This is a worked study of a small two-helix protein designed to bind an HTH iclR-type domain-containing protein from Lysobacter.

Target sequence: MAGAVMTSDLRRFVVAKIHSVPMLEALLLLRSRDDGWATGELAARLYLPESRVRQLLGELCHERLATMDGDRARYAPTSADVEQIVDALAATYSRHVVAVTELIHSGVGRQARDFADAFVLRRDE

Starting binder sequence: MIENPDEIIRYYREQLRAFEKRLKRLLKEPPNDPEARERYRALAREYLDFEEDFEFFLRRFRQ

Folding the sequences together gives this model.
């Protein structure tokens, strides 16, 4: 029980799918309610402009974690495996917020550096 | 729902201070070096992402 804070599967999911802390918070709010959230309602709860929340919802839909029905967003994991990973993420975020936050930021920073390095290494930039 | 909010606040303060020092160090490199400019841009993007998330946590913890 005192082993790694996160499994390898959870770490890989976060690095690949979760692009920011507000994106994670939006995901977890969607998860908390079966009947979904109106975009304005979610924006009020997150203390963010509606335009920012539409961006977060677009990201969640792109990663196949949410669906939109008009202005209403719902949690929509594509499989039981994804649902289990998100359940573990919710629990880990609650108990180990710094570890999850570090992981989110490390994924974003690595992607930005890898993109820049790829441009430098290309002969035909 | 977050069990230790002071821990995440402290984390962000330490990280942002460290980012500021790294950015200042990169500004001392020759301005005509395109690789240095790319490193600065990448680090500045990371700094802004951290700063945005810190502001997000501060708003959430104020209720």

Every structure and every outcome described here is computed; none has been measured. The incumbent is the best design so far, beginning with the starting design. A candidate replaces it only if it is predicted to bind better.

In the starting model, the binder's N-terminal loop lies against target Tyr93, Ser94, Arg95 and Val97. Helix 1 continues with Glu7, Ile8, Tyr11 and Tyr12 over target Val97, Val98, Thr101, Glu102 and His105. Helix 2 places Phe50 and Asp53 by His105, Phe56 and Phe57 around Val21, and Glu46 and Arg60 in salt bridges with target Arg113 and Glu25. Arg59 reaches the backbone of Tyr47.

## Candidate 1: Tyr12Phe with Arg59Glu

Problem: Tell me whether Tyr12Phe plus Arg59Glu leaves the binder binding the target better or worse than the incumbent.

Solution: Worse, by prediction. In the incumbent, Tyr12 packs on target Thr101 and His105 and hydrogen-bonds to His105, while Arg59's side chain bonds to the backbone of Tyr47. Neither new side chain is placed confidently. Phe12 has no hydroxyl and Glu59 reverses a charge, so lost polar contacts may be the cause; the pair hides each one's share.

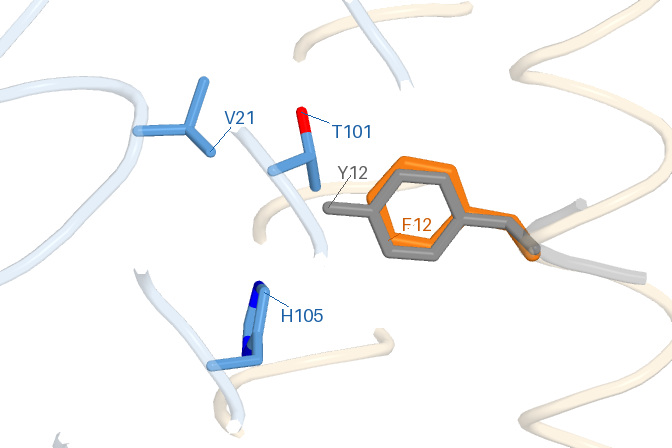
Tyr12Phe, with the old side chain gray, the new one orange and target Val21, Thr101 and His105 blue. These views use one predicted model apiece and draw its polar contacts as dashes; the text goes by what most predictions agree on, which may be fewer bonds.

## Candidate 2: Glu3Gln with Phe56Leu

Problem: Kindly let me know what you would expect Glu3Gln plus Phe56Leu to do to the strength of binding, if anything.

Solution: Probably weaken it, the model says. Phe56, on helix 2, packs on target Val21, Pro22, Glu25, Leu46 and Leu48; Glu3, in the loop, pairs backbone to backbone with Ser94. The new contacts can't be read reliably. Leucine is smaller than phenylalanine and may fill that broad site less well, though Glu3Gln could share the blame.

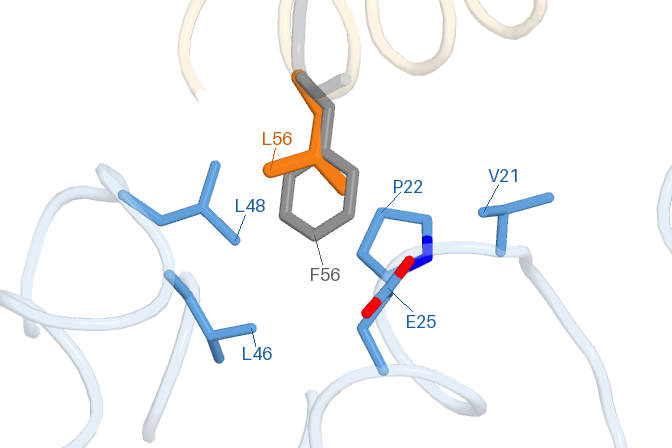
Phe56Leu beside target Val21, Pro22, Glu25, Leu46 and Leu48.

## Candidate 3: Glu46Trp with Phe50Leu

Problem: Would Glu46Trp plus Phe50Leu help or hurt the interaction with the target?

Solution: Hurt, as predicted. On helix 2, Glu46 forms a salt bridge with target Arg113 and Phe50 packs on His105. The replacements have no dependable placement. Tryptophan carries no charge to offer Arg113, a plausible reason for the loss, but the two substitutions are not separated.

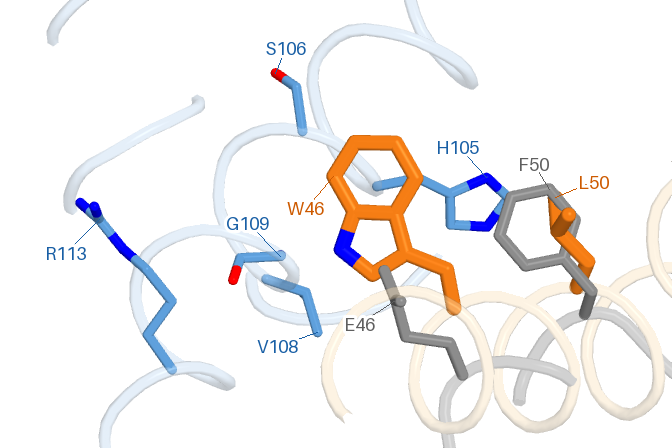
Glu46Trp and Phe50Leu near target His105, Ser106, Val108, Gly109 and Arg113.

## Candidate 4: Glu35Asp

Problem: Give me a call on Glu35Asp: keep, cut, or indifferent?

Solution: Indifferent; predicted binding is flat, and the incumbent stays. Residue 35, near the start of helix 2, has no lasting contact with the target before or after. Aspartate also keeps the negative charge, so little changes.

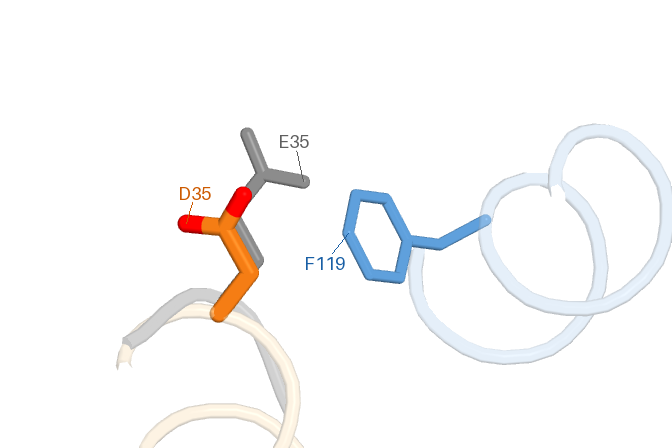
Glu35Asp, with target Phe119 drawn.

## Candidate 5: Met1Gln with Glu35Arg

Problem: Would you kindly tell me whether the Met1Gln plus Glu35Arg variant is a gain or a loss for binding, in your view?

Solution: Seemingly neither; the prediction is a wash, and the incumbent stays. Residue 1 uses its backbone to hydrogen-bond with target Ser94, and Gln1 retains that bond, presumably because the side chain isn't needed for it. Residue 35 still touches nothing steadily, even with its charge reversed.

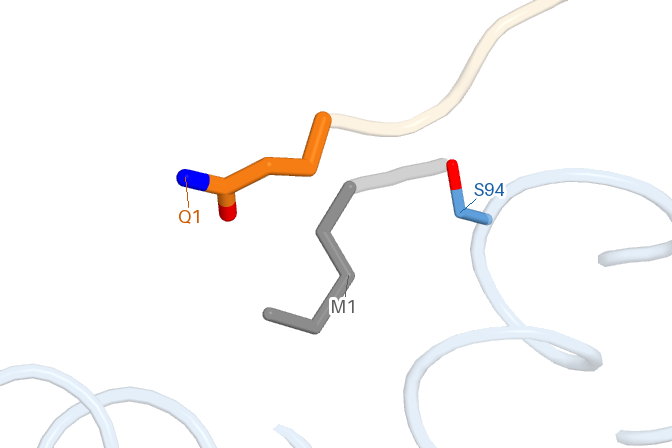
Met1Gln beside target Ser94.

## Candidate 6: Arg41Ala with Arg60Lys

Problem: Tell me whether Arg41Ala plus Arg60Lys leaves the binder binding the target better or worse than the incumbent.

Solution: Better, by prediction; this becomes the incumbent. Lys60 keeps the packing and salt bridge with target Glu25 but no longer sits close to the target's like-charged Arg45. Less repulsion may help. Residue 41 makes no steady contact either way, Tyr11 newly packs on Thr101, and the credit can't be divided.

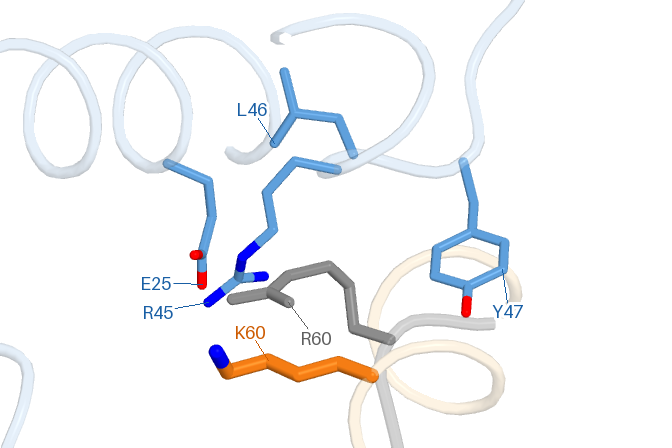
Arg60Lys near target Glu25, Arg45, Leu46 and Tyr47.

## Candidate 7: Arg22Lys with Arg39Leu

Problem: Kindly let me know what you would expect Arg22Lys plus Arg39Leu to do to the strength of binding, if anything.

Solution: Probably strengthen it, the model says, and the pair is carried forward. Neither arginine had a steady contact. Now Lys22 forms a salt bridge with target Asp117, and Leu39 packs on Phe115, Ala116 and Phe119, where a greasy side chain should suit greasy neighbors. Nearby, Arg25 pairs with Asp124, and Asp33 and Glu35 with Arg123. The two substitutions share the credit.

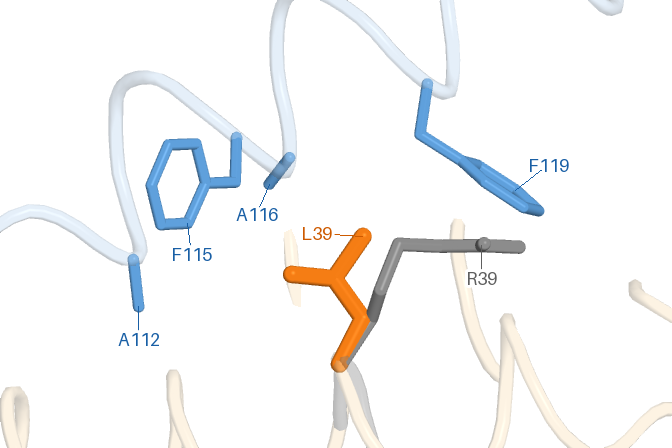
Arg39Leu beside target Ala112, Phe115, Ala116 and Phe119.

## Candidate 8: Tyr12Phe

Problem: Would Tyr12Phe, now on its own, help or hurt the interaction with the target?

Solution: Hurt, and by a large predicted margin. Phe12 still packs on target Thr101, but the hydrogen bond to His105 is gone. That lost polar contact is the likeliest reason, since only a hydroxyl was removed. Contacts also shift around Phe119, and Asp33 loses its salt bridge with Arg123.

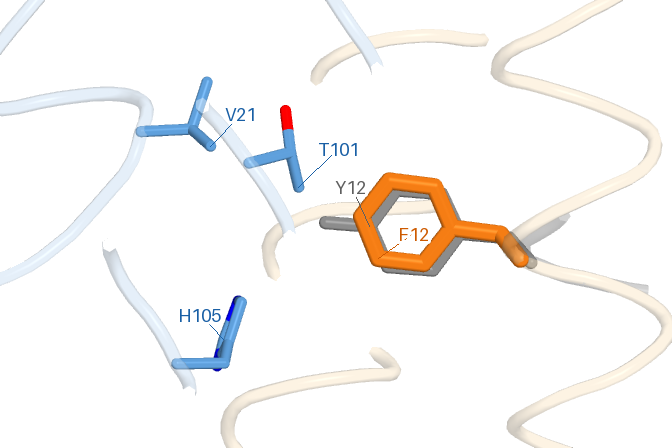
Tyr12Phe near target Val21, Thr101 and His105.

## Candidate 9: Phe19Leu with Gln63Asn

Problem: Give me a call on Phe19Leu plus Gln63Asn: keep, cut, or indifferent?

Solution: Cut; predicted binding worsens. Leu19 still packs on target Arg113. Asn63, at the C-terminal end, still packs on Tyr47 but drops a hydrogen bond to it, perhaps because its side chain is shorter. The N-terminal loop also loses its backbone bonds to Ser94. Which substitution matters more is unresolved.

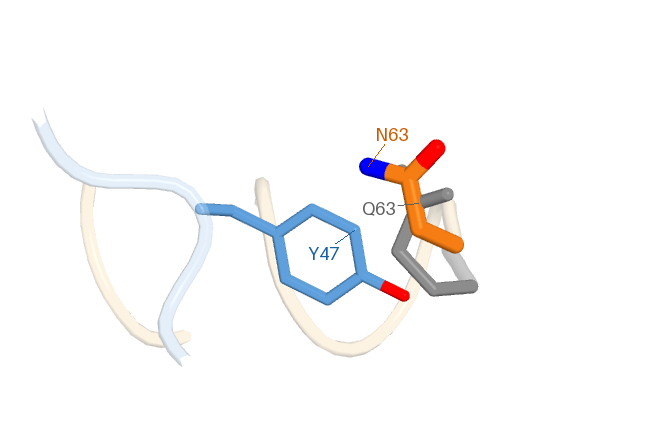
Gln63Asn beside target Tyr47.

## Candidate 10: Glu35Gly with Phe50Val

Problem: Would you kindly tell me whether the Glu35Gly plus Phe50Val variant is a gain or a loss for binding, in your view?

Solution: Seemingly a loss, and a large one by prediction. In this incumbent Glu35 packs on target Phe119 and forms salt bridges with Arg122 and Arg123; glycine has no side chain to do either. Val50 keeps His105 but loses Arg113. The missing charge is a reasonable suspect, not an isolated one.

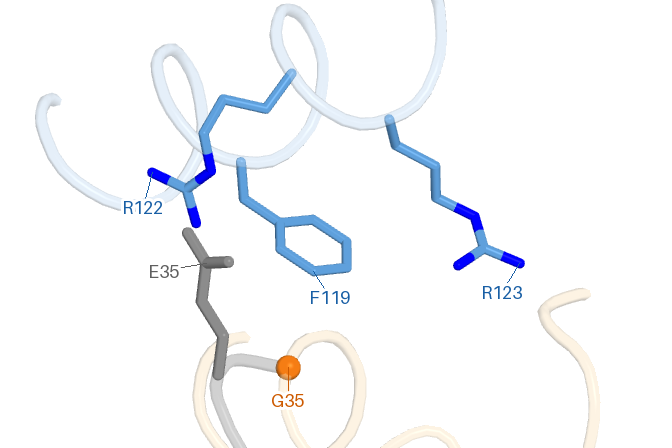
Glu35Gly near target Phe119, Arg122 and Arg123.

## Candidate 11: Glu29Gln with Glu52Asp

Problem: Tell me whether Glu29Gln plus Glu52Asp leaves the binder binding the target better or worse than the incumbent.

Solution: Far worse, by prediction. Gln29, in the loop between the helices, still packs on target Phe119 but loses the salt bridge with Arg123. Asp52, on helix 2, loses the one with target Arg52. Fewer charge pairs may explain the drop, though contacts shift elsewhere too.

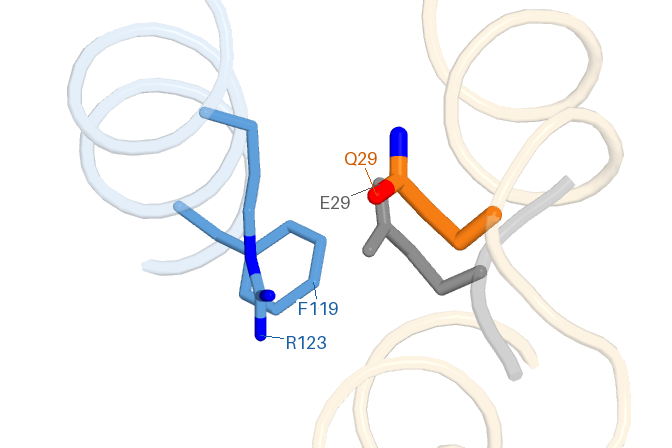
Glu29Gln beside target Phe119 and Arg123.

## Candidate 12: Glu52Asp with Arg59Tyr

Problem: Kindly let me know what you would expect Glu52Asp plus Arg59Tyr to do to the strength of binding, if anything.

Solution: Probably weaken it, and greatly, the model says. Asp52 again loses the salt bridge with target Arg52, and Tyr59 loses the side-chain hydrogen bond to the backbone of Tyr47. Aspartate is shorter than glutamate and may not reach, but Arg59Tyr could weigh as much.

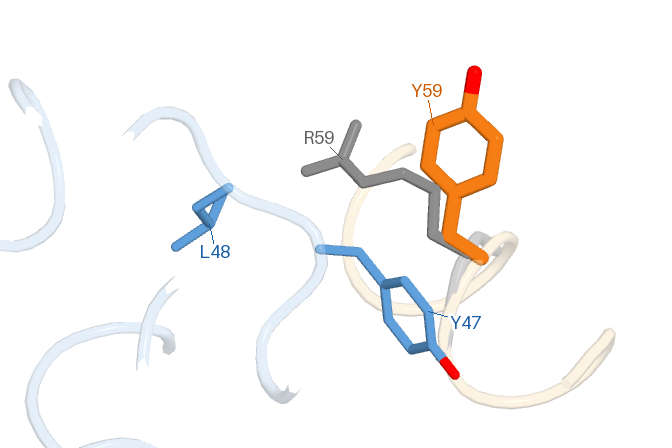
Arg59Tyr near target Tyr47 and Leu48.

## Candidate 13: Asp53Glu

Problem: Would Asp53Glu help or hurt the interaction with the target?

Solution: Help, as predicted; it becomes the incumbent. Asp53, on helix 2, packs on target Val21 and His105 and hydrogen-bonds to His105. Glu53 keeps that bond, adds one to the backbone of Val21 and packs on Pro22. The longer side chain with the same charge probably reaches more. Tyr11 also gains a bond to His105, while Tyr12 gives its own up.

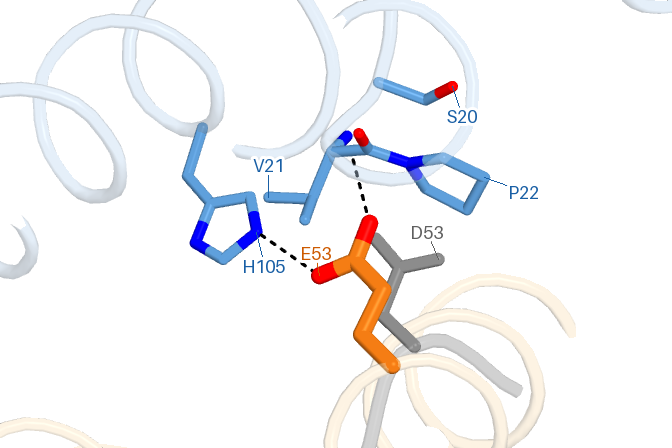
Asp53Glu beside target Ser20, Val21, Pro22 and His105.

## Candidate 14: Glu46Phe with Gln63Asn

Problem: Give me a call on Glu46Phe plus Gln63Asn: keep, cut, or indifferent?

Solution: Cut; predicted binding worsens greatly. Glu46 packs on target Ala112, hydrogen-bonds to its backbone and forms a salt bridge with Arg113, whereas Gln63 has only a marginal touch on Tyr47. The new side chains are not placed reliably. Phenylalanine can't supply the charge, which may be why, though the substitutions came together.

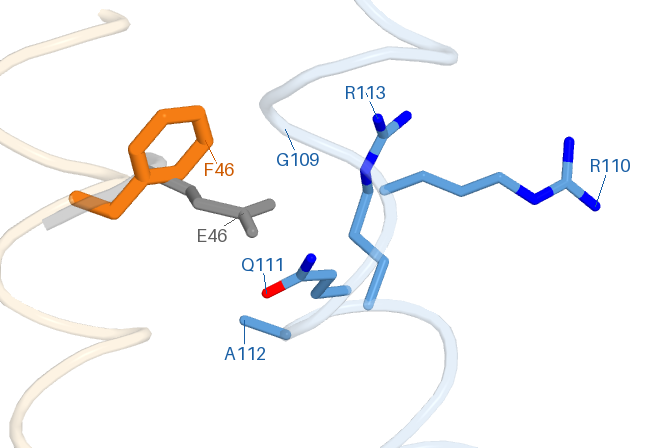
Glu46Phe near target Gly109, Arg110, Gln111, Ala112 and Arg113.

## Candidate 15: Asn4Thr

Problem: Would you kindly tell me whether the Asn4Thr variant is a gain or a loss for binding, in your view?

Solution: Seemingly a loss, and a large one by prediction. Asn4's side chain hydrogen-bonds to the backbone of target Arg95; Thr4 has no steady contact. Met1 also loses its backbone bond to Ser94, and Ile2 its packing on Tyr93 and Val97. Threonine lacks asparagine's amide, so the loop may be losing an anchor.

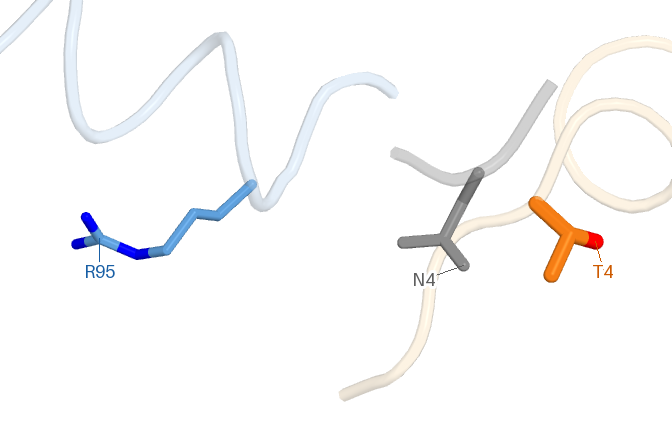
Asn4Thr beside target Arg95.

## Candidate 16: Met1Ser with Tyr12Phe

Problem: Tell me whether Met1Ser plus Tyr12Phe leaves the binder binding the target better or worse than the incumbent.

Solution: Far worse, by prediction. Ser1 loses the backbone bond to target Ser94, Glu3 loses its own there, and Phe12 keeps His105 but not Thr101. Tyr12 had no hydrogen bond in this incumbent, so a lost bond at 12 can't be the explanation here; the loosened loop may be, but the pair leaves this open.

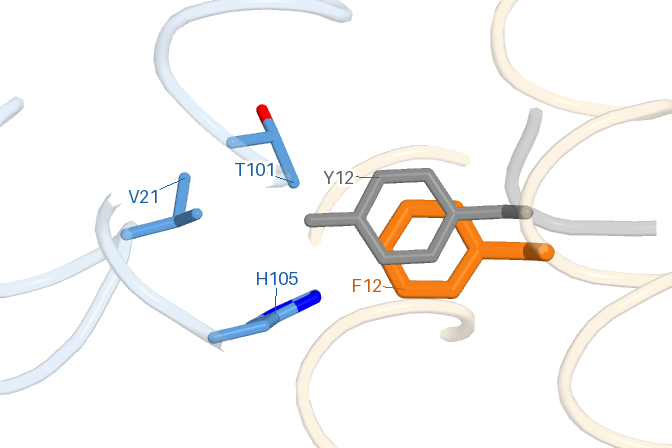
Tyr12Phe near target Val21, Thr101 and His105.

## Candidate 17: Tyr11His with Phe57Pro

Problem: Kindly let me know what you would expect Tyr11His plus Phe57Pro to do to the strength of binding, if anything.

Solution: Probably weaken it, and greatly, the model says. Tyr11 packs on target Val98, Thr101, Glu102 and His105 and hydrogen-bonds to His105; Phe57 packs on Val21 and Val97. No new contacts can be trusted. Proline tends to disrupt helices, a likely problem at 57, but the share due to Tyr11His is unknown.

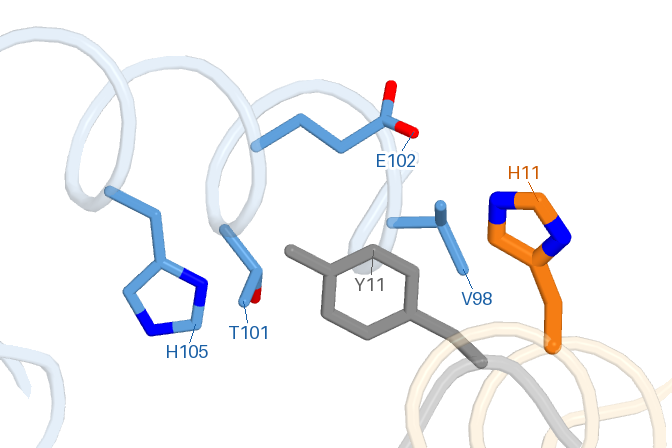
Tyr11His beside target Val98, Thr101, Glu102 and His105.

## Candidate 18: Pro34Arg with Glu53Asp

Problem: Would Pro34Arg plus Glu53Asp help or hurt the interaction with the target?

Solution: Hurt, by a large predicted margin. Asp53 keeps target His105 and Val21 but loses the bond to Val21's backbone and the packing on Pro22, as expected of a shorter side chain. Residue 34 touches nothing steadily before or after, so the contacts don't show whether Pro34Arg adds to the damage.

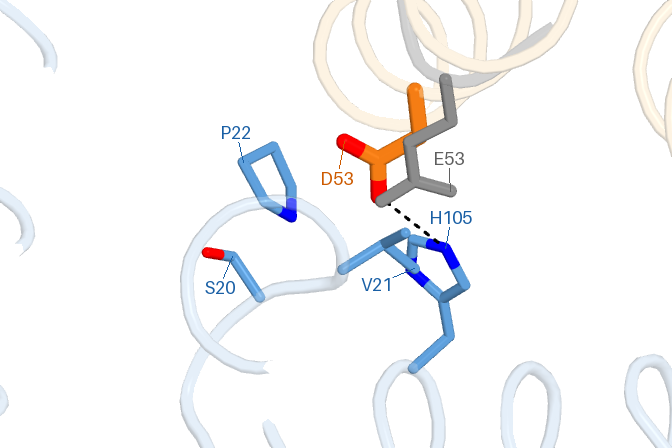
Glu53Asp near target Ser20, Val21, Pro22 and His105.

## The design that stands

The overall best is the incumbent set by Asp53Glu, which also carries Arg41Ala, Arg60Lys, Arg22Lys and Arg39Leu. It is predicted to bind far better than the starting design.

Final binder sequence: MIENPDEIIRYYREQLRAFEKKLKRLLKEPPNDPEARELYAALAREYLDFEEEFEFFLRKFRQ

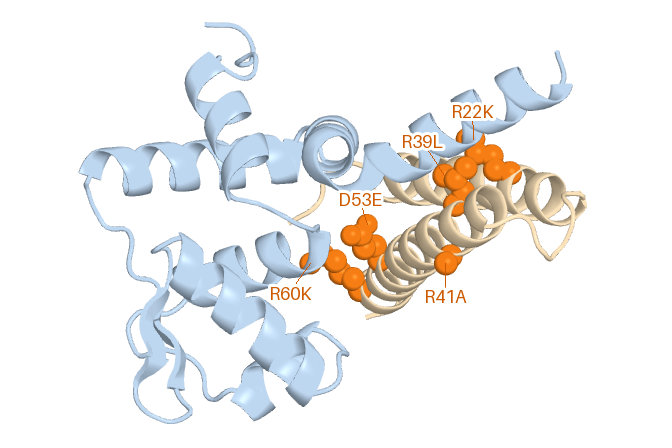
The whole final complex, target pale blue and binder pale orange, with side chains that differ from the start as orange spheres.

## What this target wants

The predictions favor a snug N-terminal loop, with Asn4 bonding to the backbone of target Arg95; changing it alone costs a great deal. At position 1 the backbone does the work: glutamine is tolerated, while serine appears only in a losing pair.

On helix 1, tyrosine at 12 is favored over phenylalanine, which loses alone and in both pairs. Tyr11 looks valuable beside His105, though it was tested only alongside a proline.

Helix 2 wants glutamate at 53, the clearest lesson on length: aspartate carries the same charge but makes fewer contacts. Phenylalanines at 50, 56 and 57 cover His105 and the Val21 region, and their replacements all sit in losing pairs.

Target Arg52, Arg113, Arg122 and Arg123 favor acidic partners, here Glu52, Glu46, Glu35 and Glu29. That advice rests on paired substitutions, and position 35 mattered little until its contacts formed. Lysine at 22 and 60 suits Asp117 and Glu25, and leucine at 39 suits Phe115 and Phe119, though each arrived with a partner.

What to avoid, on these predictions, is trading a glutamate that faces an arginine for a neutral side chain, removing Tyr12's hydroxyl, or putting proline within a contacting helix.